The target is the phenylacetic acid degradation protein PaaD, from Actinomycetes.

Target sequence: MGGGVPGGQARRRGRLRRTGHGPELARSPGVSGVDAASRTLGITVESVGPGRARLRMRVTADMVNGHGLAHGGYVFLLADAAFDRACNCGGPLTLAQSAQVTFVRPVMPGDELVAEATERVRYGRHGVYDVTVSRPSGQIVAEFRGQSITLPRTSCTS

Starting minibinder sequence: HELPKMTITMRYLDGDLDEDDALQTLRAFLRYFESKGQDFSITLEDADGDRLSLDASEVRAILSS

Co-folded model of the target and the binder:
């Protein structure tokens, strides 16, 4: 019971900007490199290696809720993209099975978020990866753990 | 050919989760996972530990009403 503190949402505007279809995003089907979903969010890859990836995303006004804070879903999607790149660098196709994220600091419009994914363990066809999402200052805004499964063959290609 | 269903838990330890934020998260996730062809379920947990769990079909039902 206990319930949350309701006062923090008093300024719900319902004015979510879905302008993620801005100039850059409207141009992009079929481009090689990063996937289309990551590109739509403005996610860029800084580095990728076996079991690790570092990605970046600028928080835009259309990612922000009525309190002036970024929706946690966008922070999750940045972390998921980093997880995907880390587990798919140079190896067989690997898919996400589950993920857990904890948001520990608010994120503001204009923030430049960095997601750094690191493989923690592999066992059989499974993997566990941690992703830390932080500001360039090093201040952590979210911690993410993902569990992956590697496909045993060419199930994604014929 | 089936992709595994992704199980997602989101814990909001330092901020309020209000209804508009929840709905926009669900909308963004539906678009994202549909574009990947991947099914999902999601649990949202607030600072008091209260949970709301939905699968993708429940998310679609909420967004269409």
């Amino acid at each position: 019971m206990g319930g949350g503190v309701p006062g923090g949402q008093a300024r719900r505007r319902g004015r979510l900007r879905r302008t993620g279809h801005g100039p850059e995003l409207a141009r992009s089907p079929g481009v090689s490199g990063v996937d289309a979903a990551s590109r739509t969010l403005g996610i860029t890859v800084e580095s990728v290696g076996p079991g690790r990836a570092r990605l970046r995303m600028r928080v835009t006004a259309d990612m922000v809720n009525g309190h002036g804070l970024a929706h946690g879903g966008y922070v999750f999607l940045l972390a998921d993209a980093a997880f995907d790149r880390a587990c798919n660098c140079g190896g067989p196709l690997t898919l996400a099975q589950s993920a857990q994220v904890t948001f520990v600091r608010p994120v503001m419009p204009g923030d430049e978020l960095v997601a750094e994914a690191t493989e923690r363990v592999r066992y059989g066809r499974h993997g566990v990866y941690d992703v830390t999402v932080s500001r360039p200052s090093g201040q952590i805004v979210a911690e993410f753990r993902g569990q992956s499964i590697t496909l045993p063959r060419t199930s994604c290609t014929s | 050919h089936e992709l595994p269903k992704m199980t997602i838990t989101m814990r909001y330890l330092d901020g309020d989760l209000d209804e508009d934020d929840a709905l926009q998260t669900l909308r963004a996730f539906l678009r994202y996972f549909e574009s990947k062809g991947q099914d999902f379920s999601i649990t949202l947990e607030d600072a008091d530990g209260d949970r709301l769990s939905l699968d993708a079909s429940e998310v679609r039902a909420i967004l269409s009403s």

Every structure and every effect on binding described here is inferred by computation, not observed in an experiment.

## Position 24

We begin by changing the binder's glutamine 24 to glycine, and computed binding goes up. The glutamine rests against the target's His71, whereas glycine only grazes His71 and Tyr74. The binder shifts, and its Asp20 and Asp21 gain hydrogen bonds to the target backbone at Gly66 and Gly72, though some other bonds are lost. Removing the side chain probably lets this first helix settle more comfortably. The variant becomes the parent sequence.

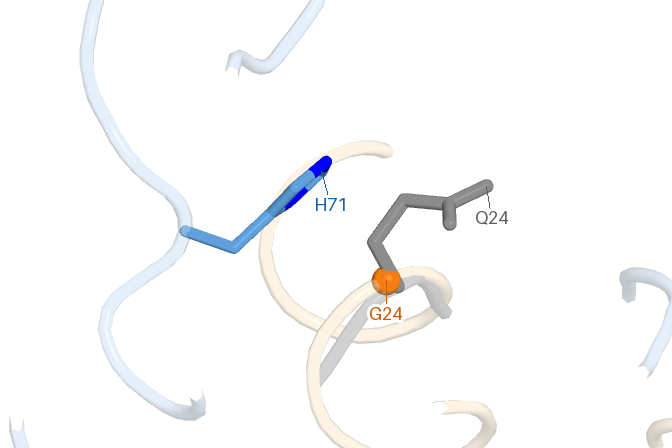
Glutamine 24 to glycine beside target His71, with the old side chain gray, the new residue orange and target residues blue. These views use one predicted model apiece and draw its polar contacts as dashes; some don't hold up in repeat predictions, and the text doesn't count them.

## Position 32

Next comes tyrosine 32 to glutamate, which ranks worse. The tyrosine lies against the target's Ala37 and Leu77 and hydrogen-bonds to Asp80. Glutamate gives that up and brings a negative charge near the target's Asp35 and Asp80. Lost packing and repulsion probably both count, and we keep tyrosine.

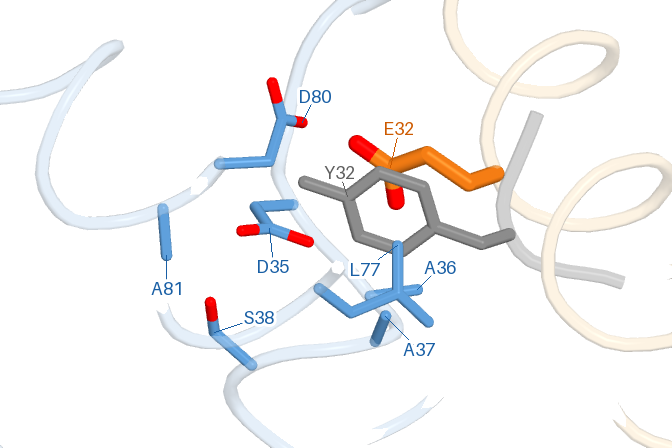
Tyrosine 32 to glutamate, with target residues including Asp35, Ala37, Leu77 and Asp80.

## Position 53

With serine 53 to glycine, computed binding is about the same. Neither residue, on the binder's third strand, keeps in contact with the target. The binder's Met10 loses touch with target Gly72, at no evident cost. The parent sequence stays.

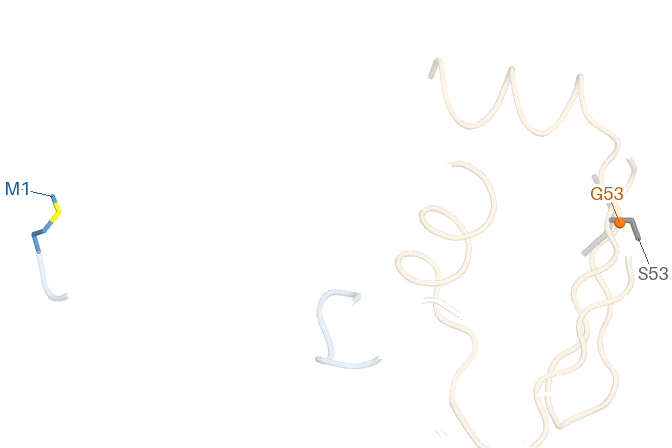
Serine 53 to glycine, with target Met1.

## Position 27

Arginine 27 to lysine also ranks about level with the parent sequence. The position is on the first helix, but neither positive side chain finds a lasting partner on the target. Arginine remains.

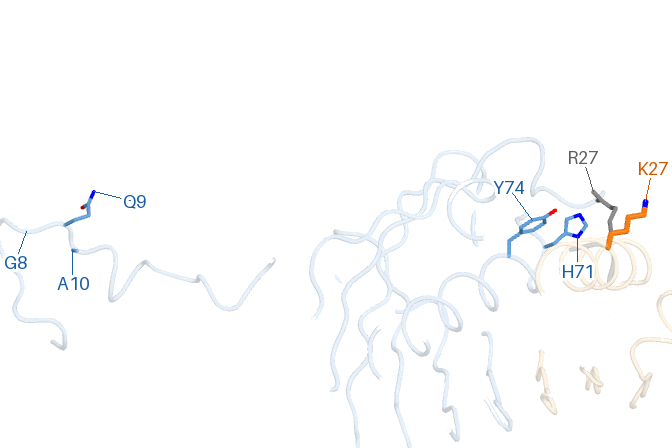
Arginine 27 to lysine, with target Gly8, Gln9, Ala10, His71 and Tyr74.

## Position 38

Changing glutamine 38 to arginine ranks better. Both versions of this loop residue hydrogen-bond to the backbone of target Ala96, so the difference may lie in the accompanying shift of the binder. Its Met6 moves from target Ser98 to Phe76, and its Lys36 forms a salt bridge with target Asp35. We carry arginine forward.

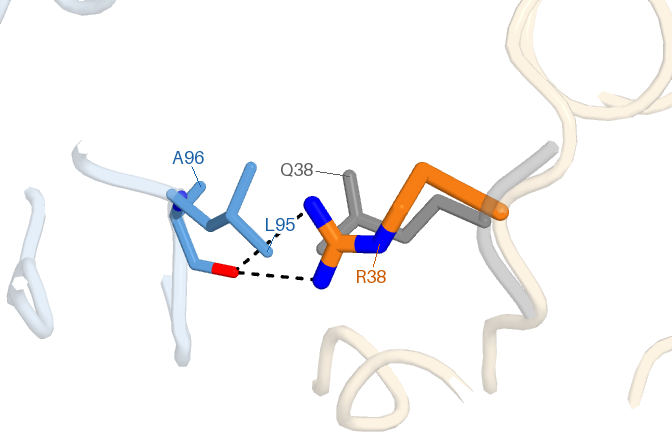
Glutamine 38 to arginine, with target Leu95 and Ala96.

## Position 29

Now take phenylalanine 29 to tyrosine: computed binding goes down sharply. Either ring reaches from the first helix to the target's Gly73, Phe76 and Leu77. But neighboring contacts disappear, including binder Met6 with target Phe76 and binder Phe33 with target Leu77. The added hydroxyl probably fits poorly in this snug, nonpolar patch. Phenylalanine stays.

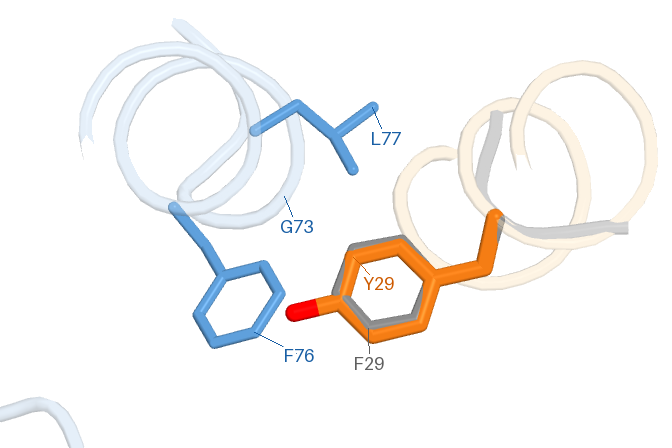
Phenylalanine 29 to tyrosine, with target Gly73, Phe76 and Leu77.

## Positions 10 and 38

This variant combines methionine 10 to glutamine with arginine 38 to lysine, and it ranks far worse. In the parent sequence, Met10 nestles against the target's Gly72, Val101 and Phe103, while Arg38 bonds to the backbone of Ala96. The variant cannot be placed reliably on the target, so we have no new contacts to read. A polar amide in a greasy site is a plausible cause, but the mutations cannot be separated. Neither is kept.

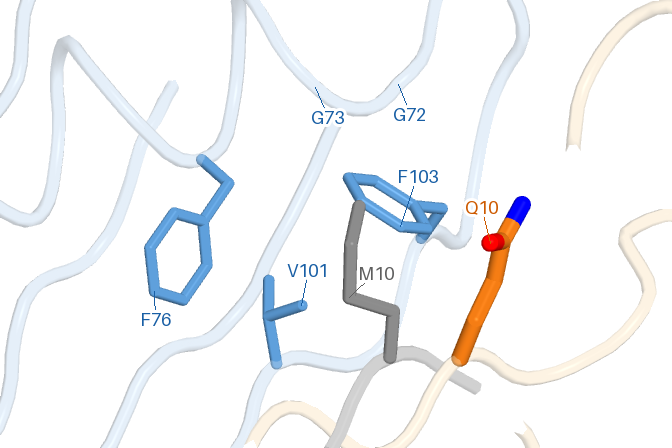
Methionine 10 to glutamine, with target Gly72, Gly73, Phe76, Val101 and Phe103.

## Position 13

When we change leucine 13 to threonine, computed binding goes up. The leucine, just past the binder's first strand, leans on target Thr102. Threonine instead hydrogen-bonds to the backbone of target Phe103. That strand already pairs with the target's own, and the bond probably helps secure its end. Threonine joins the parent sequence.

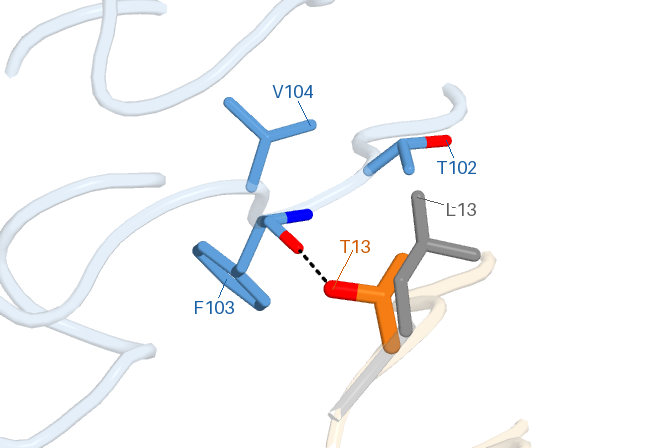
Leucine 13 to threonine, with target Thr102, Phe103 and Val104.

## Positions 31 and 38

Arginine 31 to glycine, together with arginine 38 to histidine, ranks worse. Arg31 only brushes target Tyr74, while Arg38 bonds to the Ala96 backbone; neither replacement holds a contact. The binder's Leu3 also leaves target Leu95. Histidine may be too short, and glycine may loosen the helix, but we cannot divide the blame. Both arginines stay.

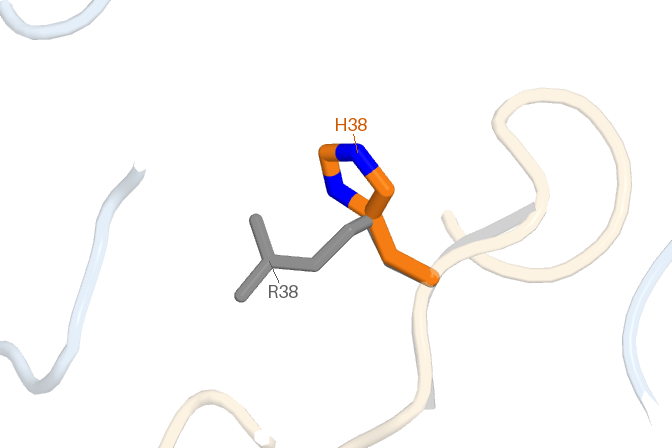
Arginine 38 to histidine, with no target residue near enough to be drawn.

## Positions 36 and 38

For lysine 36 to tyrosine with arginine 38 to valine, computed binding goes down a long way. Lys36 forms a salt bridge with target Asp35 and rests on Ala37, whereas tyrosine merely skims Asp80. Valine has no side-chain donor to replace arginine's bond to target Ala96, and the binder shifts. Either loss could matter, and both mutations are dropped.

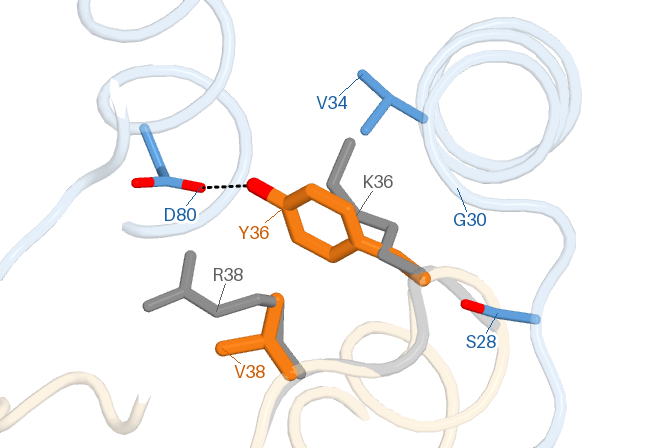
Lysine 36 to tyrosine and arginine 38 to valine, with target Ser28, Gly30, Val34 and Asp80.

## Position 29 again

Phenylalanine 29 to lysine ranks worse than the parent sequence. The ring's packing against target Gly73, Phe76 and Leu77 gives way to a salt bridge with Asp80, and the binder adopts a different pose. The charge pair apparently cannot repay the lost nonpolar contact, so we retain phenylalanine.

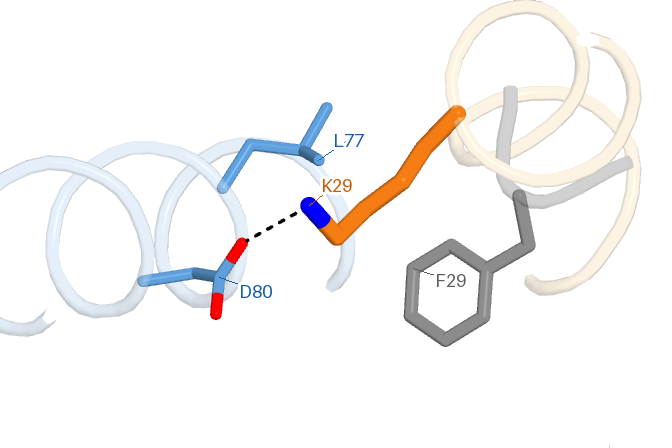
Phenylalanine 29 to lysine, with target Leu77 and Asp80.

## Position 10

Methionine 10 to phenylalanine sends computed binding steeply down. The ring keeps methionine's contacts with target Gly72, Val101 and Phe103, and adds Gly73 and Phe76. Notice the neighbors, though: the binder's Met6, Tyr32 and Phe33 come away from the target's Phe76, Leu41 and Leu77, respectively, even as Tyr32 gains a hydrogen bond to Asp80. The rigid ring may prop the surfaces apart where flexible methionine adapts. Methionine stays.

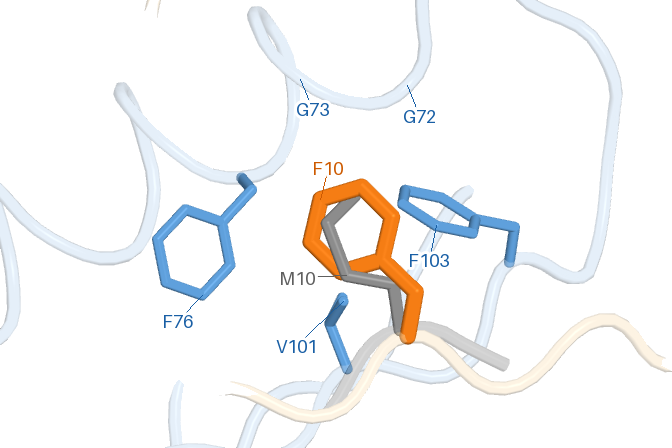
Methionine 10 to phenylalanine, with target Gly72, Gly73, Phe76, Val101 and Phe103.

## Positions 25 and 33

Here we pair threonine 25 to serine with phenylalanine 33 to tyrosine, and the variant ranks better. Serine keeps threonine's hydrogen bond to the backbone of target Gly73, but no longer presses against that residue. Tyrosine keeps the ring's contact with target Leu77 and adds a hydrogen bond to Asp80. Nearby, binder Asp21 settles onto target His71. Less bulk at 25 or the new bond at 33 could be responsible, and both mutations enter the parent sequence.

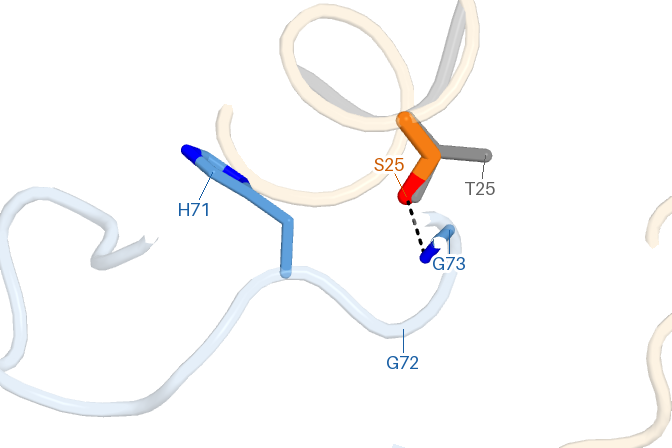
Threonine 25 to serine, with target His71, Gly72 and Gly73.

## Position 24 again

With glycine 24 to leucine, the variant ranks much worse. Where glycine hardly meets target His71, leucine pushes against both His71 and Asn65. The binder shifts, and its Arg11, Tyr32 and Lys36 lose packing against the target's Gln100, Leu41 and Ala37, respectively. Since glycine also outranks glutamine, the likely lesson is that there is little room here. We keep glycine.

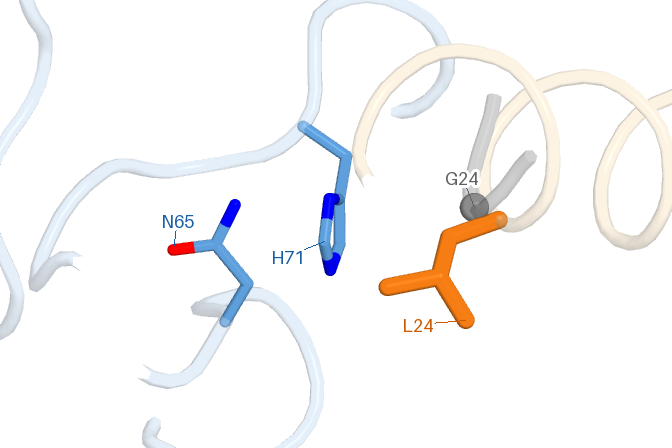
Glycine 24 to leucine, with target Asn65 and His71.

## Position 4

Proline 4 to asparagine leaves computed binding essentially unchanged. Proline, in the binder's opening loop, sits on target Leu95 and Leu151, while asparagine makes no lasting contact. The binder's Leu3 moves from target Leu95 to Ile149, and its Met6 picks up Ser98, which may compensate. Proline is retained.

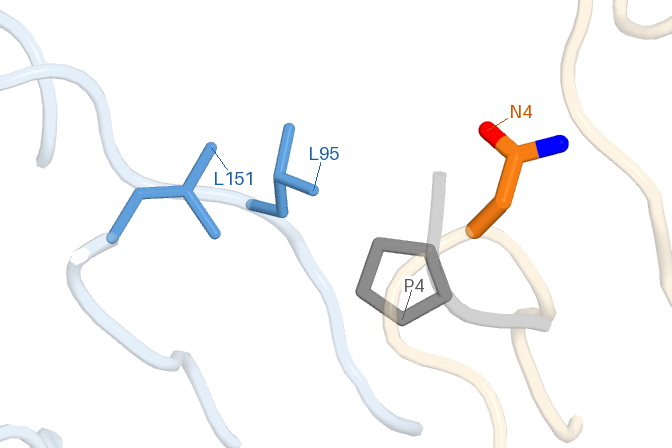
Proline 4 to asparagine, with target Leu95 and Leu151.

## Position 50

Aspartate 50 to glutamate ranks about the same. Neither acidic side chain engages the target from the third strand. The pose shifts and binder Lys36 stops resting on target Ala37, with no clear penalty. The parent sequence is unchanged.

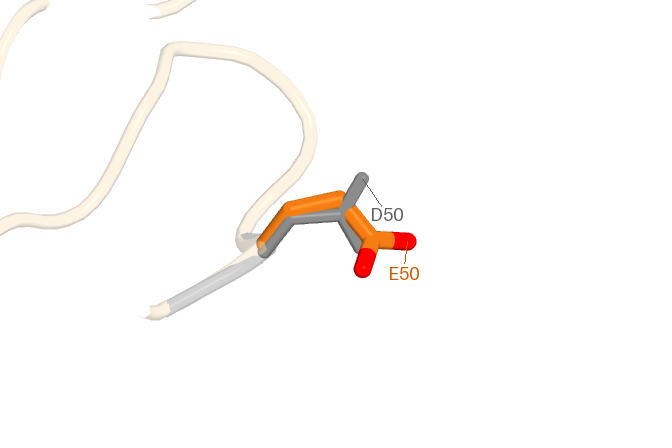
Aspartate 50 to glutamate, with no target residue close enough to appear.

## What the predictions favor

The best design carries leucine 13 to threonine, glutamine 24 to glycine, threonine 25 to serine, phenylalanine 33 to tyrosine and glutamine 38 to arginine. It ranks far better than the start, and its interface is predicted with confidence.

Final sequence: HELPKMTITMRYTDGDLDEDDALGSLRAFLRYYESKGRDFSITLEDADGDRLSLDASEVRAILSS

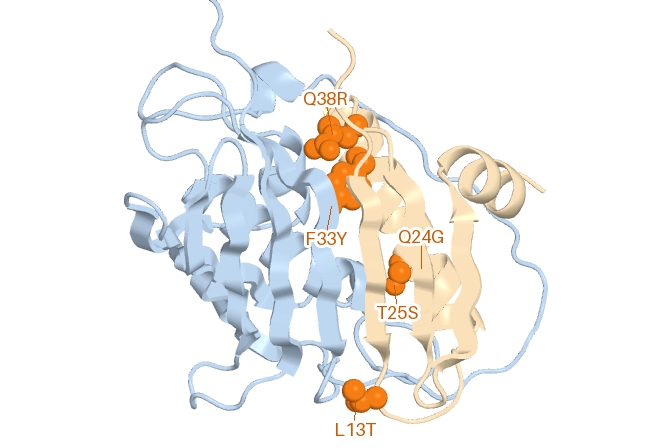
The final complex, with the target pale blue, the binder pale orange and the side chains that differ from the start as orange spheres.

So what does this target want? The predictions favor a binder strand that pairs backbone to backbone, through Thr7, Thr9 and Arg11, with the target's Gln97, Ala99, Val101 and Phe103, with Thr13 bonding at its end. Alongside it, they favor flexible, nonpolar Met10 and an unsubstituted ring at Phe29, both against target Phe76.

On the binder's helix, they favor glycine at 24, with Asp20, Asp21 and Ser25 bonding to the target backbone. Farther along, Tyr32 and Tyr33 cover target Leu77, with Tyr33 also reaching Asp80. Lys36 supplies a positive partner for target Asp35, and Arg38 a long donor for the Ala96 backbone, though the case for Ser25, Tyr33 and Lys36 rests on paired mutations.

Binder positions 4, 27, 50 and 53 tolerate the changes tried. The predictions argue against extra bulk at 10 and 24, a hydroxyl or positive charge at 29, and a negative charge at 32, beside the target's aspartates.